User: What is the target, and where does the binder sit?

Advisor: The target is blasticidin-S deaminase from Actinomycetes. An 88-residue minibinder is modelled against its N-terminal helix and the neighbouring strands. All structures and binding outcomes here are computed, not measured.

User: Here is the target sequence: MRDTDRALVQAAMAVVKLRCRSDNHTVAAAARTTDGRVFTGVNVYHFTGGPCAEVVAIGAAATQGAGELETIVAVGDRGRGVIPPCGRCRQVLLDYFPSIRVIVGPPEALRAVPVADLLPETYVWSDHQVEVPAGPPRTGVWPMPVVPGSRQAAED

And the starting binder, our initial reference: SDDSAAELEAKANAQARTIYQVLAQNGVDLGFPDPPKGENFTQAQLRKIFKEYLKFFGVAKDDAELDKYSNEELKRMFLKHIEEHDNQ

Modelled complex:
Amino acid sequence: MRDTDRALVQAAMAVVKLRCRSDNHTVAAAARTTDGRVFTGVNVYHFTGGPCAEVVAIGAAATQGAGELETIVAVGDRGRGVIPPCGRCRQVLLDYFPSIRVIVGPPEALRAVPVADLLPETYVWSDHQVEVPAGPPRTGVWPMPVVPGSRQAAED
Amino acid sequence: SDDSAAELEAKANAQARTIYQVLAQNGVDLGFPDPPKGENFTQAQLRKIFKEYLKFFGVAKDDAELDKYSNEELKRMFLKHIEEHDNQ
Repeated sequence: MRDTDRALVQAAMAVVKLRCRSDNHTVAAAARTTDGRVFTGVNVYHFTGGPCAEVVAIGAAATQGAGELETIVAVGDRGRGVIPPCGRCRQVLLDYFPSIRVIVGPPEALRAVPVADLLPETYVWSDHQVEVPAGPPRTGVWPMPVVPGSRQAAED
Repeated sequence: SDDSAAELEAKANAQARTIYQVLAQNGVDLGFPDPPKGENFTQAQLRKIFKEYLKFFGVAKDDAELDKYSNEELKRMFLKHIEEHDNQ
């Protein structure tokens, strides 16, 4: 755990205390970009399958044109502390940010682990992808995941 | 030693930047904008962040309680609370 990771847990704790005030919002997430920006989100509970707090935080970062996310943590309400991401969120995090670290574990033994450690034997869309020739860096743009069936060719 | 003091100062600045952002996003008036990337907070700015954090998490009731402490004492209280993760 880095010092900024400990502060990120406290950022998520703050959002939980401020915003998780009903059954509609019971989890808060905080994410830090590689350049140090912090974005937060709360889950949106709905029986039709509302987004997890981690997905909302990703959306908040995207709305502000943020770059790559470096570390993310989720915290539950009612003293639950840090909670691990659900399986769907693990796949989203891996696909969007393959180098992201996720803070997990009990209060006395928190650790930041690579997201791949949370999704072993995962599906990989482009395990044969060759490196793209070097071009100008694209600031504020997240890499698009390459996932089978994530895109439909309209013609083909 | 002096290395330890410099390390604590760098640690406090890095953690304060995360805390500043979340407090400001949630309506806490810190009284100054986020410094540009690469610039550290001033000691006055750090003191304000430490006090607002400690009040928010219930370590202290108000500024009157916190104003008894030096900048170094507030820094240690801030770093200690973050490291312990106990914010019931």

Binder His81, in helix 4, grazes target Gln10. Would you expect H81F to loosen the binder's hold?

Advisor: Yes, the predicted hold loosens sharply. The variant cannot be placed reliably on the target, so contacts offer no explanation. Histidine's polar ring may matter here.

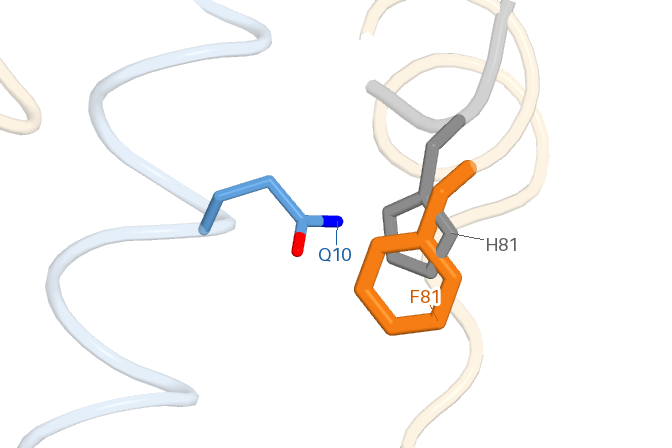
H81F near target Gln10, with the old side chain gray, the new one orange and target residues blue. Only one of the repeated predictions is pictured each time, with dashes for its possible hydrogen bonds; the discussion ignores those that don't recur across predictions.

User: Binder Leu54, in helix 2, has no consistent target contact. Before I order L54F, does it hurt predicted binding?

Advisor: Yes, predicted binding suffers badly, and no dependable arrangement emerges. The larger ring may disturb the binder's own packing.

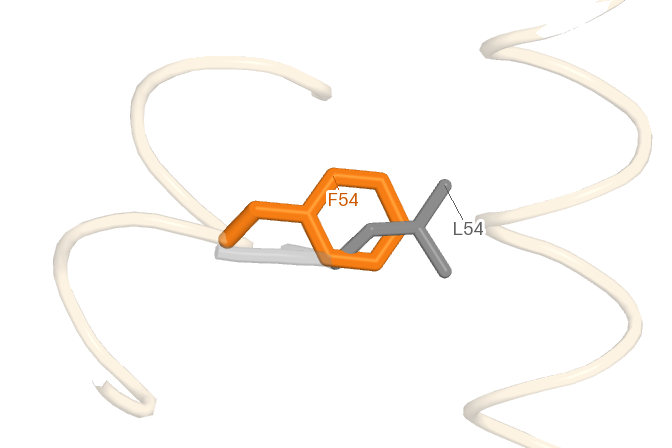
L54F, with no target residue close enough to draw.

User: Binder Phe57, in helix 2, rests against target Met13, Ala14 and Lys17. Would swapping the reference for F57L improve our hit?

Advisor: No, it is a large predicted setback. The binder's placement becomes uncertain, perhaps because leucine cannot cover this patch as the broad ring does.

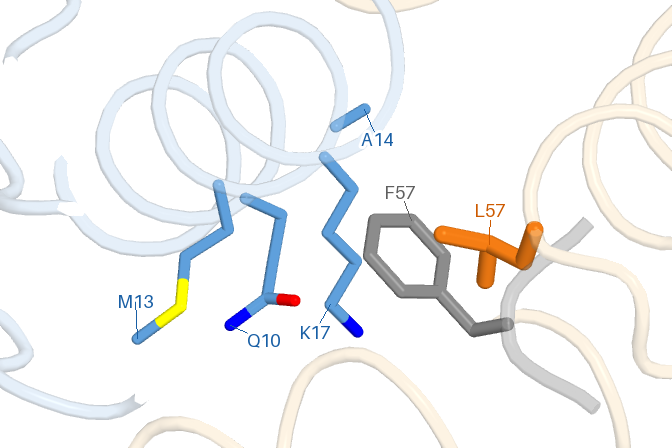
F57L beside target Gln10, Met13, Ala14 and Lys17.

User: Binder Ile82, in helix 4, lies against target Arg6 and Gln10. Would you expect I82Y to loosen the hold?

Advisor: Yes, the modelled hold is far weaker, with no trustworthy placement. Tyrosine is plausibly too bulky for the space isoleucine occupies.

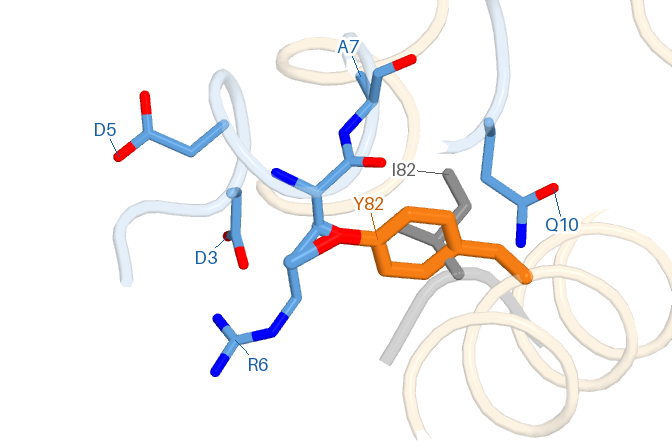
I82Y near target Asp3, Arg6, Ala7 and Gln10.

User: Binder Phe56, in helix 2, contacts target Ala14, Lys17 and Leu18. Before F56L goes on the order sheet, is it predicted to hurt binding?

Advisor: No, it is predicted to help, and this variant becomes the reference. Leu56 keeps the same partners. Elsewhere, binder Ile19 gains target Gln10 and Ala11, and binder Val22 gains target Thr40, while binder Asn26 leaves target Leu18. The smaller side chain may let helix 1 settle closer.

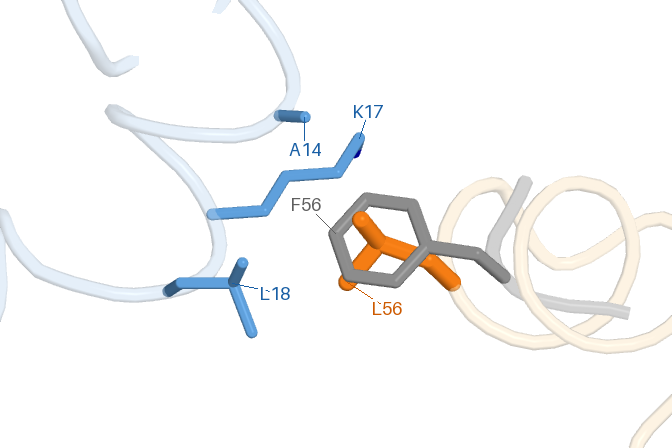
F56L beside target Ala14, Lys17 and Leu18.

User: Binder Gln25, in helix 1, hydrogen-bonds to the backbone of target Val38. Would switching to Q25F improve our hit?

Advisor: No, the prediction is a setback. Phe25 only brushes target Thr40 and Ala60. Binder Gln21 also loses its hydrogen bond to the target's Gly36 backbone, and binder Asn26 its packing against target Arg19. The strand's backbone probably needs a polar partner, which phenylalanine cannot supply.

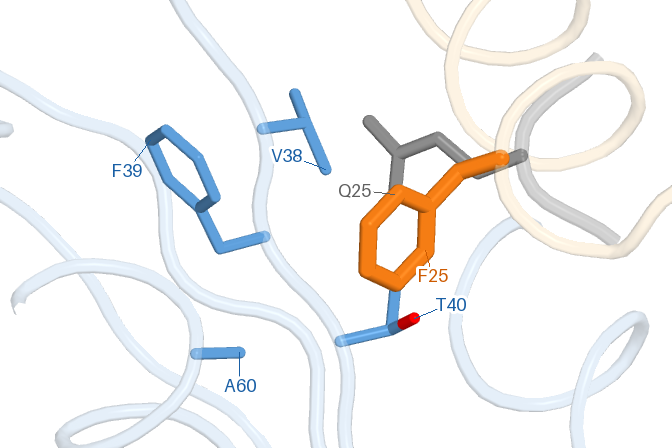
Q25F near target Val38, Phe39, Thr40 and Ala60.

User: Binder Phe57 still covers target Met13, Ala14 and Lys17. Would you expect F57Q to loosen the hold?

Advisor: Yes, the computed hold loosens greatly. Gln57 hydrogen-bonds to target Lys17, but the ring's packing is gone, binder Leu56 loses that lysine, and binder Glu83 comes near the like-charged target Asp3. With leucine also faring badly, this position seems to need a large nonpolar surface.

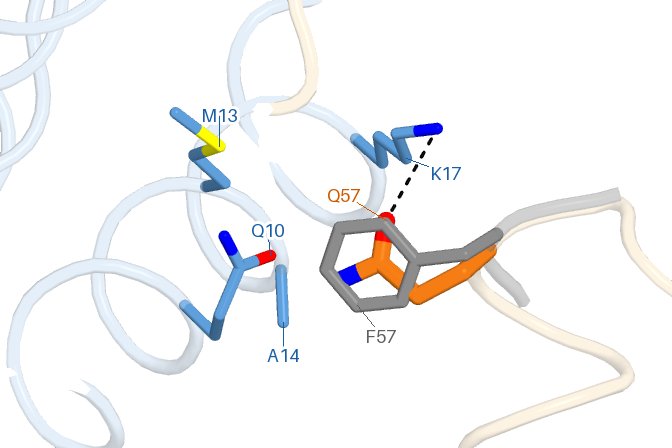
F57Q beside target Gln10, Met13, Ala14 and Lys17.

User: Binder Thr18, in helix 1, touches target Ala7 and Leu8. Before I order T18I, should I expect binding to suffer?

Advisor: No, predicted binding improves, so T18I joins F56L in the reference. Ile18 keeps those partners and adds target Thr4, Arg32 and Val38, while binder Asn26 regains target Leu18. A larger, nonpolar side chain likely fills the space between the target's helix and strands better.

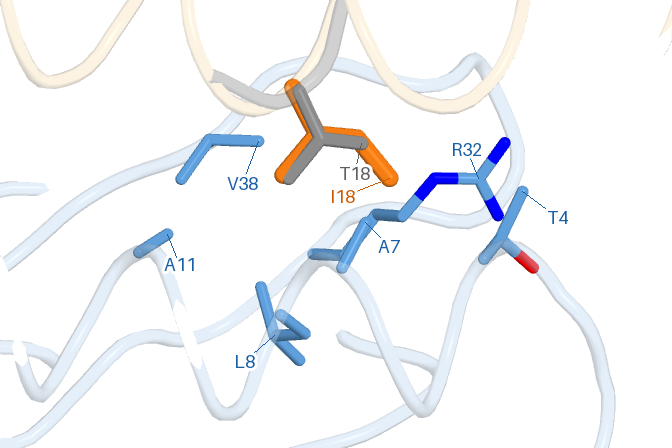
T18I among target Thr4, Ala7, Leu8, Ala11, Arg32 and Val38.

User: Binder Leu23, in helix 1, just reaches target Leu18. Would trading the reference for L23F improve our hit?

Advisor: No, it is a lateral change in the predictions, so the reference stays. Phe23 skims target Ala14 and Leu18, and binder Asn26 loses its contact with the latter. The extra bulk apparently adds little useful packing.

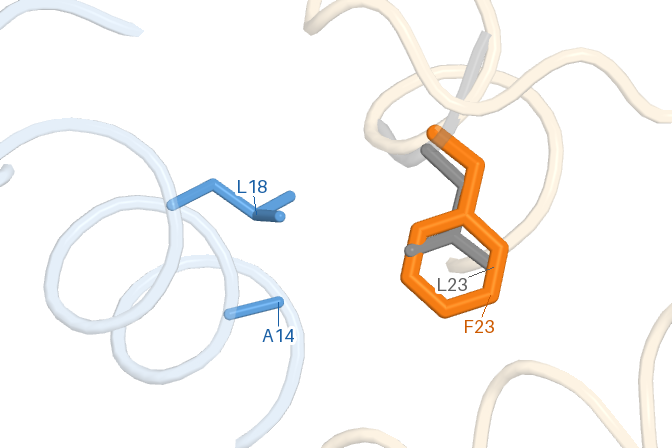
L23F near target Ala14 and Leu18.

User: Binder Val22, in helix 1, sits against target Ala11. Would you expect V22A to loosen the hold?

Advisor: No, the predicted hold tightens, and V22A is carried forward. Ala22 still meets target Ala11. Binder Gln25 gains hydrogen bonds to the backbone and side chain of target Thr40, and binder Asn26 now touches target Val15. Trimming the side chain probably lets these neighbours approach more closely.

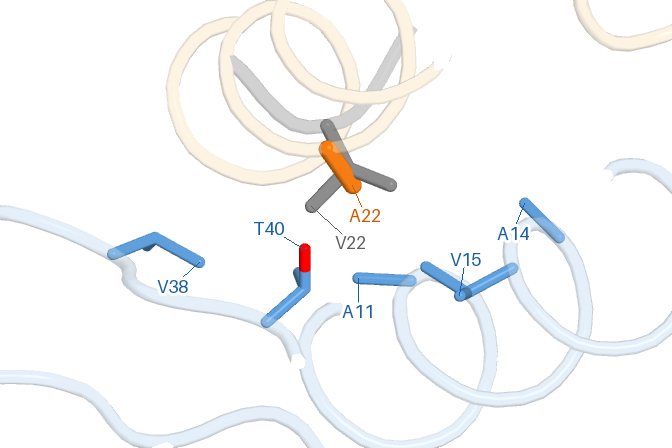
V22A among target Ala11, Ala14, Val15, Val38 and Thr40.

User: Binder Asp86, in the C-terminal tail, has glancing contacts with target Met1, Arg6, Val9 and Leu110. Before I order D86P, does it hurt predicted binding?

Advisor: No, it is computed to be essentially neutral, and is not kept. Pro86 only grazes target Pro107, suggesting that neither residue contributes much.

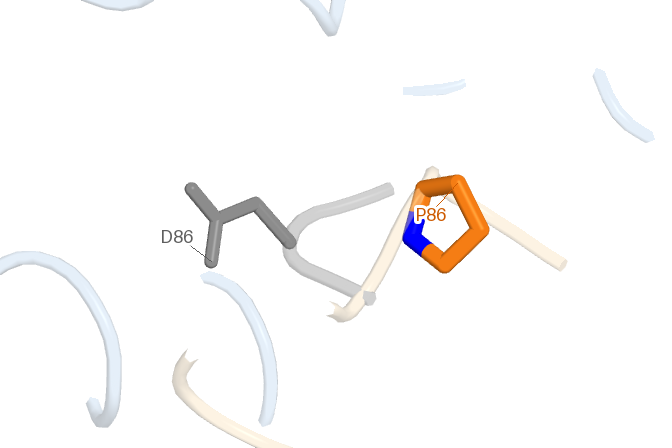
D86P, with the old binder laid onto the new pose and no target residue close enough to draw.

User: Binder His85, also in the tail, lightly touches target Gln10. Would swapping in H85N improve our hit?

Advisor: No, the predicted change is lateral, and the reference stands. Asn85 brushes target Arg6, Val9, Gln10 and Leu110, while binder Asn87 picks up target Met13. These contacts may be too peripheral to matter.

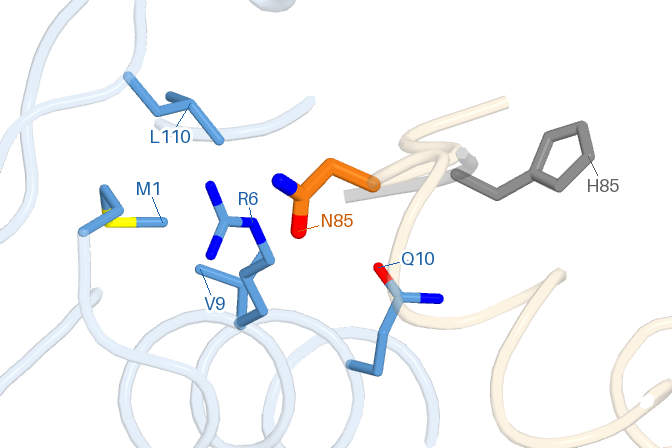
H85N near target Met1, Arg6, Val9, Gln10 and Leu110.

User: Binder Ala5, early in helix 1, makes no lasting target contact. Would you expect A5S to loosen the hold?

Advisor: No, the modelled hold is about the same, and Ala5 stays. Serine does not engage the target either, which probably explains the result.

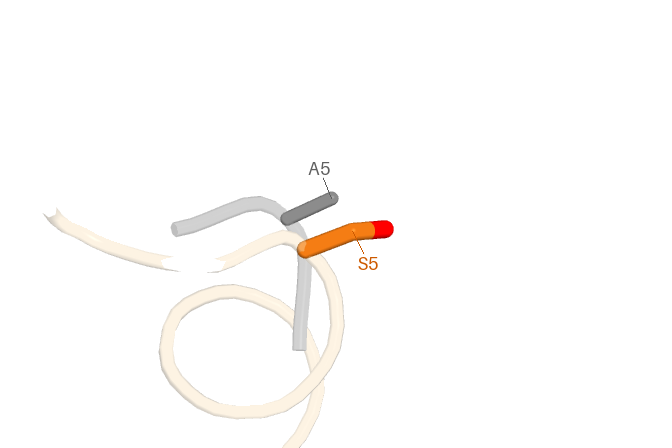
A5S, with no target residue near enough to show.

User: In the reference, binder Asn87 in the tail has no regular target partner. Before I order N87T, is it expected to hurt binding?

Advisor: No, the prediction is essentially neutral, leaving the reference unchanged. Thr87 skims target Pro107 and Glu108, presumably too lightly to count.

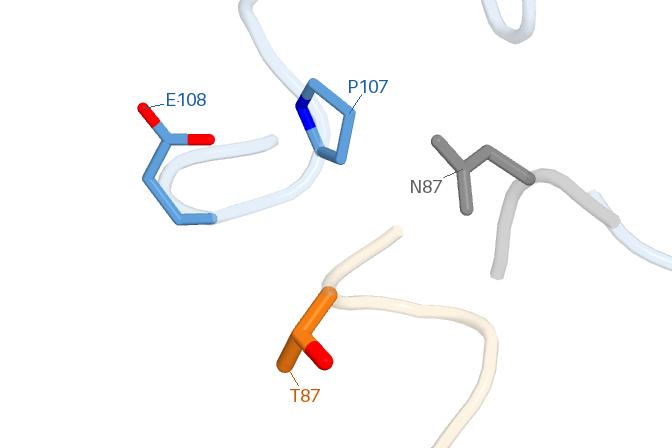
N87T near target Pro107 and Glu108, with the old binder laid onto the new pose.

User: At that same unengaged Asn87, would swapping the reference for N87M improve our hit?

Advisor: No, this trial also predicts a lateral change, and the mutation is not kept. Met87 lies against target Met13, Gly81 and Pro107, and binder Glu83 meets target Arg6. The added contacts do not explain the flat result, though ordering a flexible tail may offset their benefit.

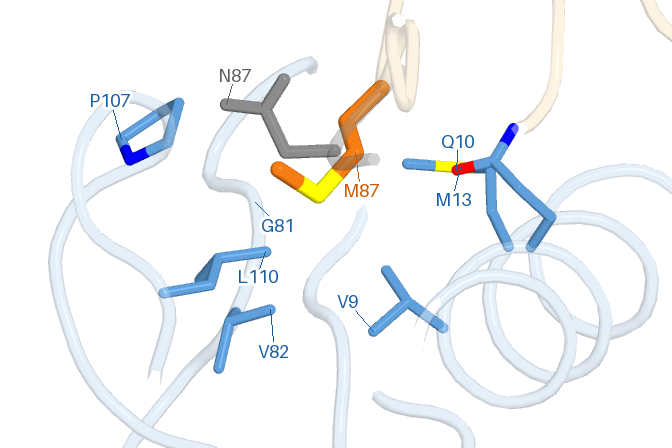
N87M near target Met13, Gly81, Pro107 and their neighbours.

User: Which variant ranks highest overall?

Advisor: F56L+T18I+V22A, which is predicted to bind far better than the start and has a confidently modelled interface. Its sequence is: SDDSAAELEAKANAQARIIYQALAQNGVDLGFPDPPKGENFTQAQLRKIFKEYLKLFGVAKDDAELDKYSNEELKRMFLKHIEEHDNQ

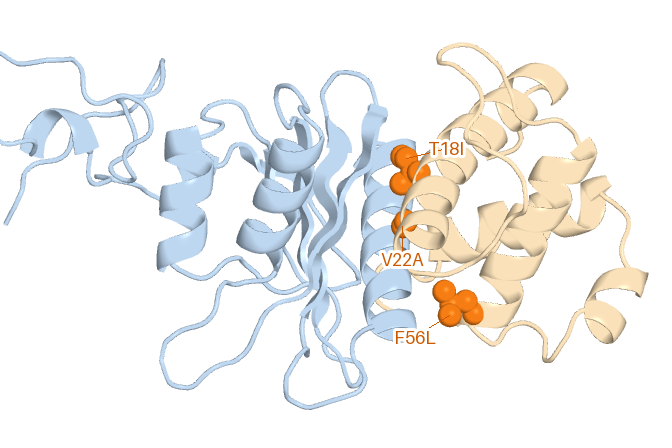
The whole final complex, with the target pale blue, the binder pale orange and the side chains changed by F56L+T18I+V22A as orange spheres.

User: What does this target want from a binder?

Advisor: The predictions favor nonpolar side chains sized to fit along the target's N-terminal helix. On binder helix 1, that means isoleucine at 18 reaching target Leu8 and Val38, Ile19 against target Gln10 and Ala11, and a small alanine at 22. On helix 2, they favor leucine at 56 but phenylalanine at 57, together covering target Met13, Ala14, Lys17 and Leu18. Binder Ile82 adds packing against target Arg6 and Gln10.

Polar residues frame this patch. Binder Gln21 and Gln25 hydrogen-bond to the target's strand backbone, and binder Asn26 to target Arg19 and Thr40. Target Asp3 takes a salt bridge from binder Lys11 and a backbone hydrogen bond from binder Gln15, while binder Tyr53 hydrogen-bonds to target Gln10.

The mutations tried at binder positions 5, 23 and 85 to 87 make little computed difference. The predictions favor avoiding phenylalanine at 25, 54 and 81, tyrosine at 82, and leucine or glutamine in place of the ring at 57.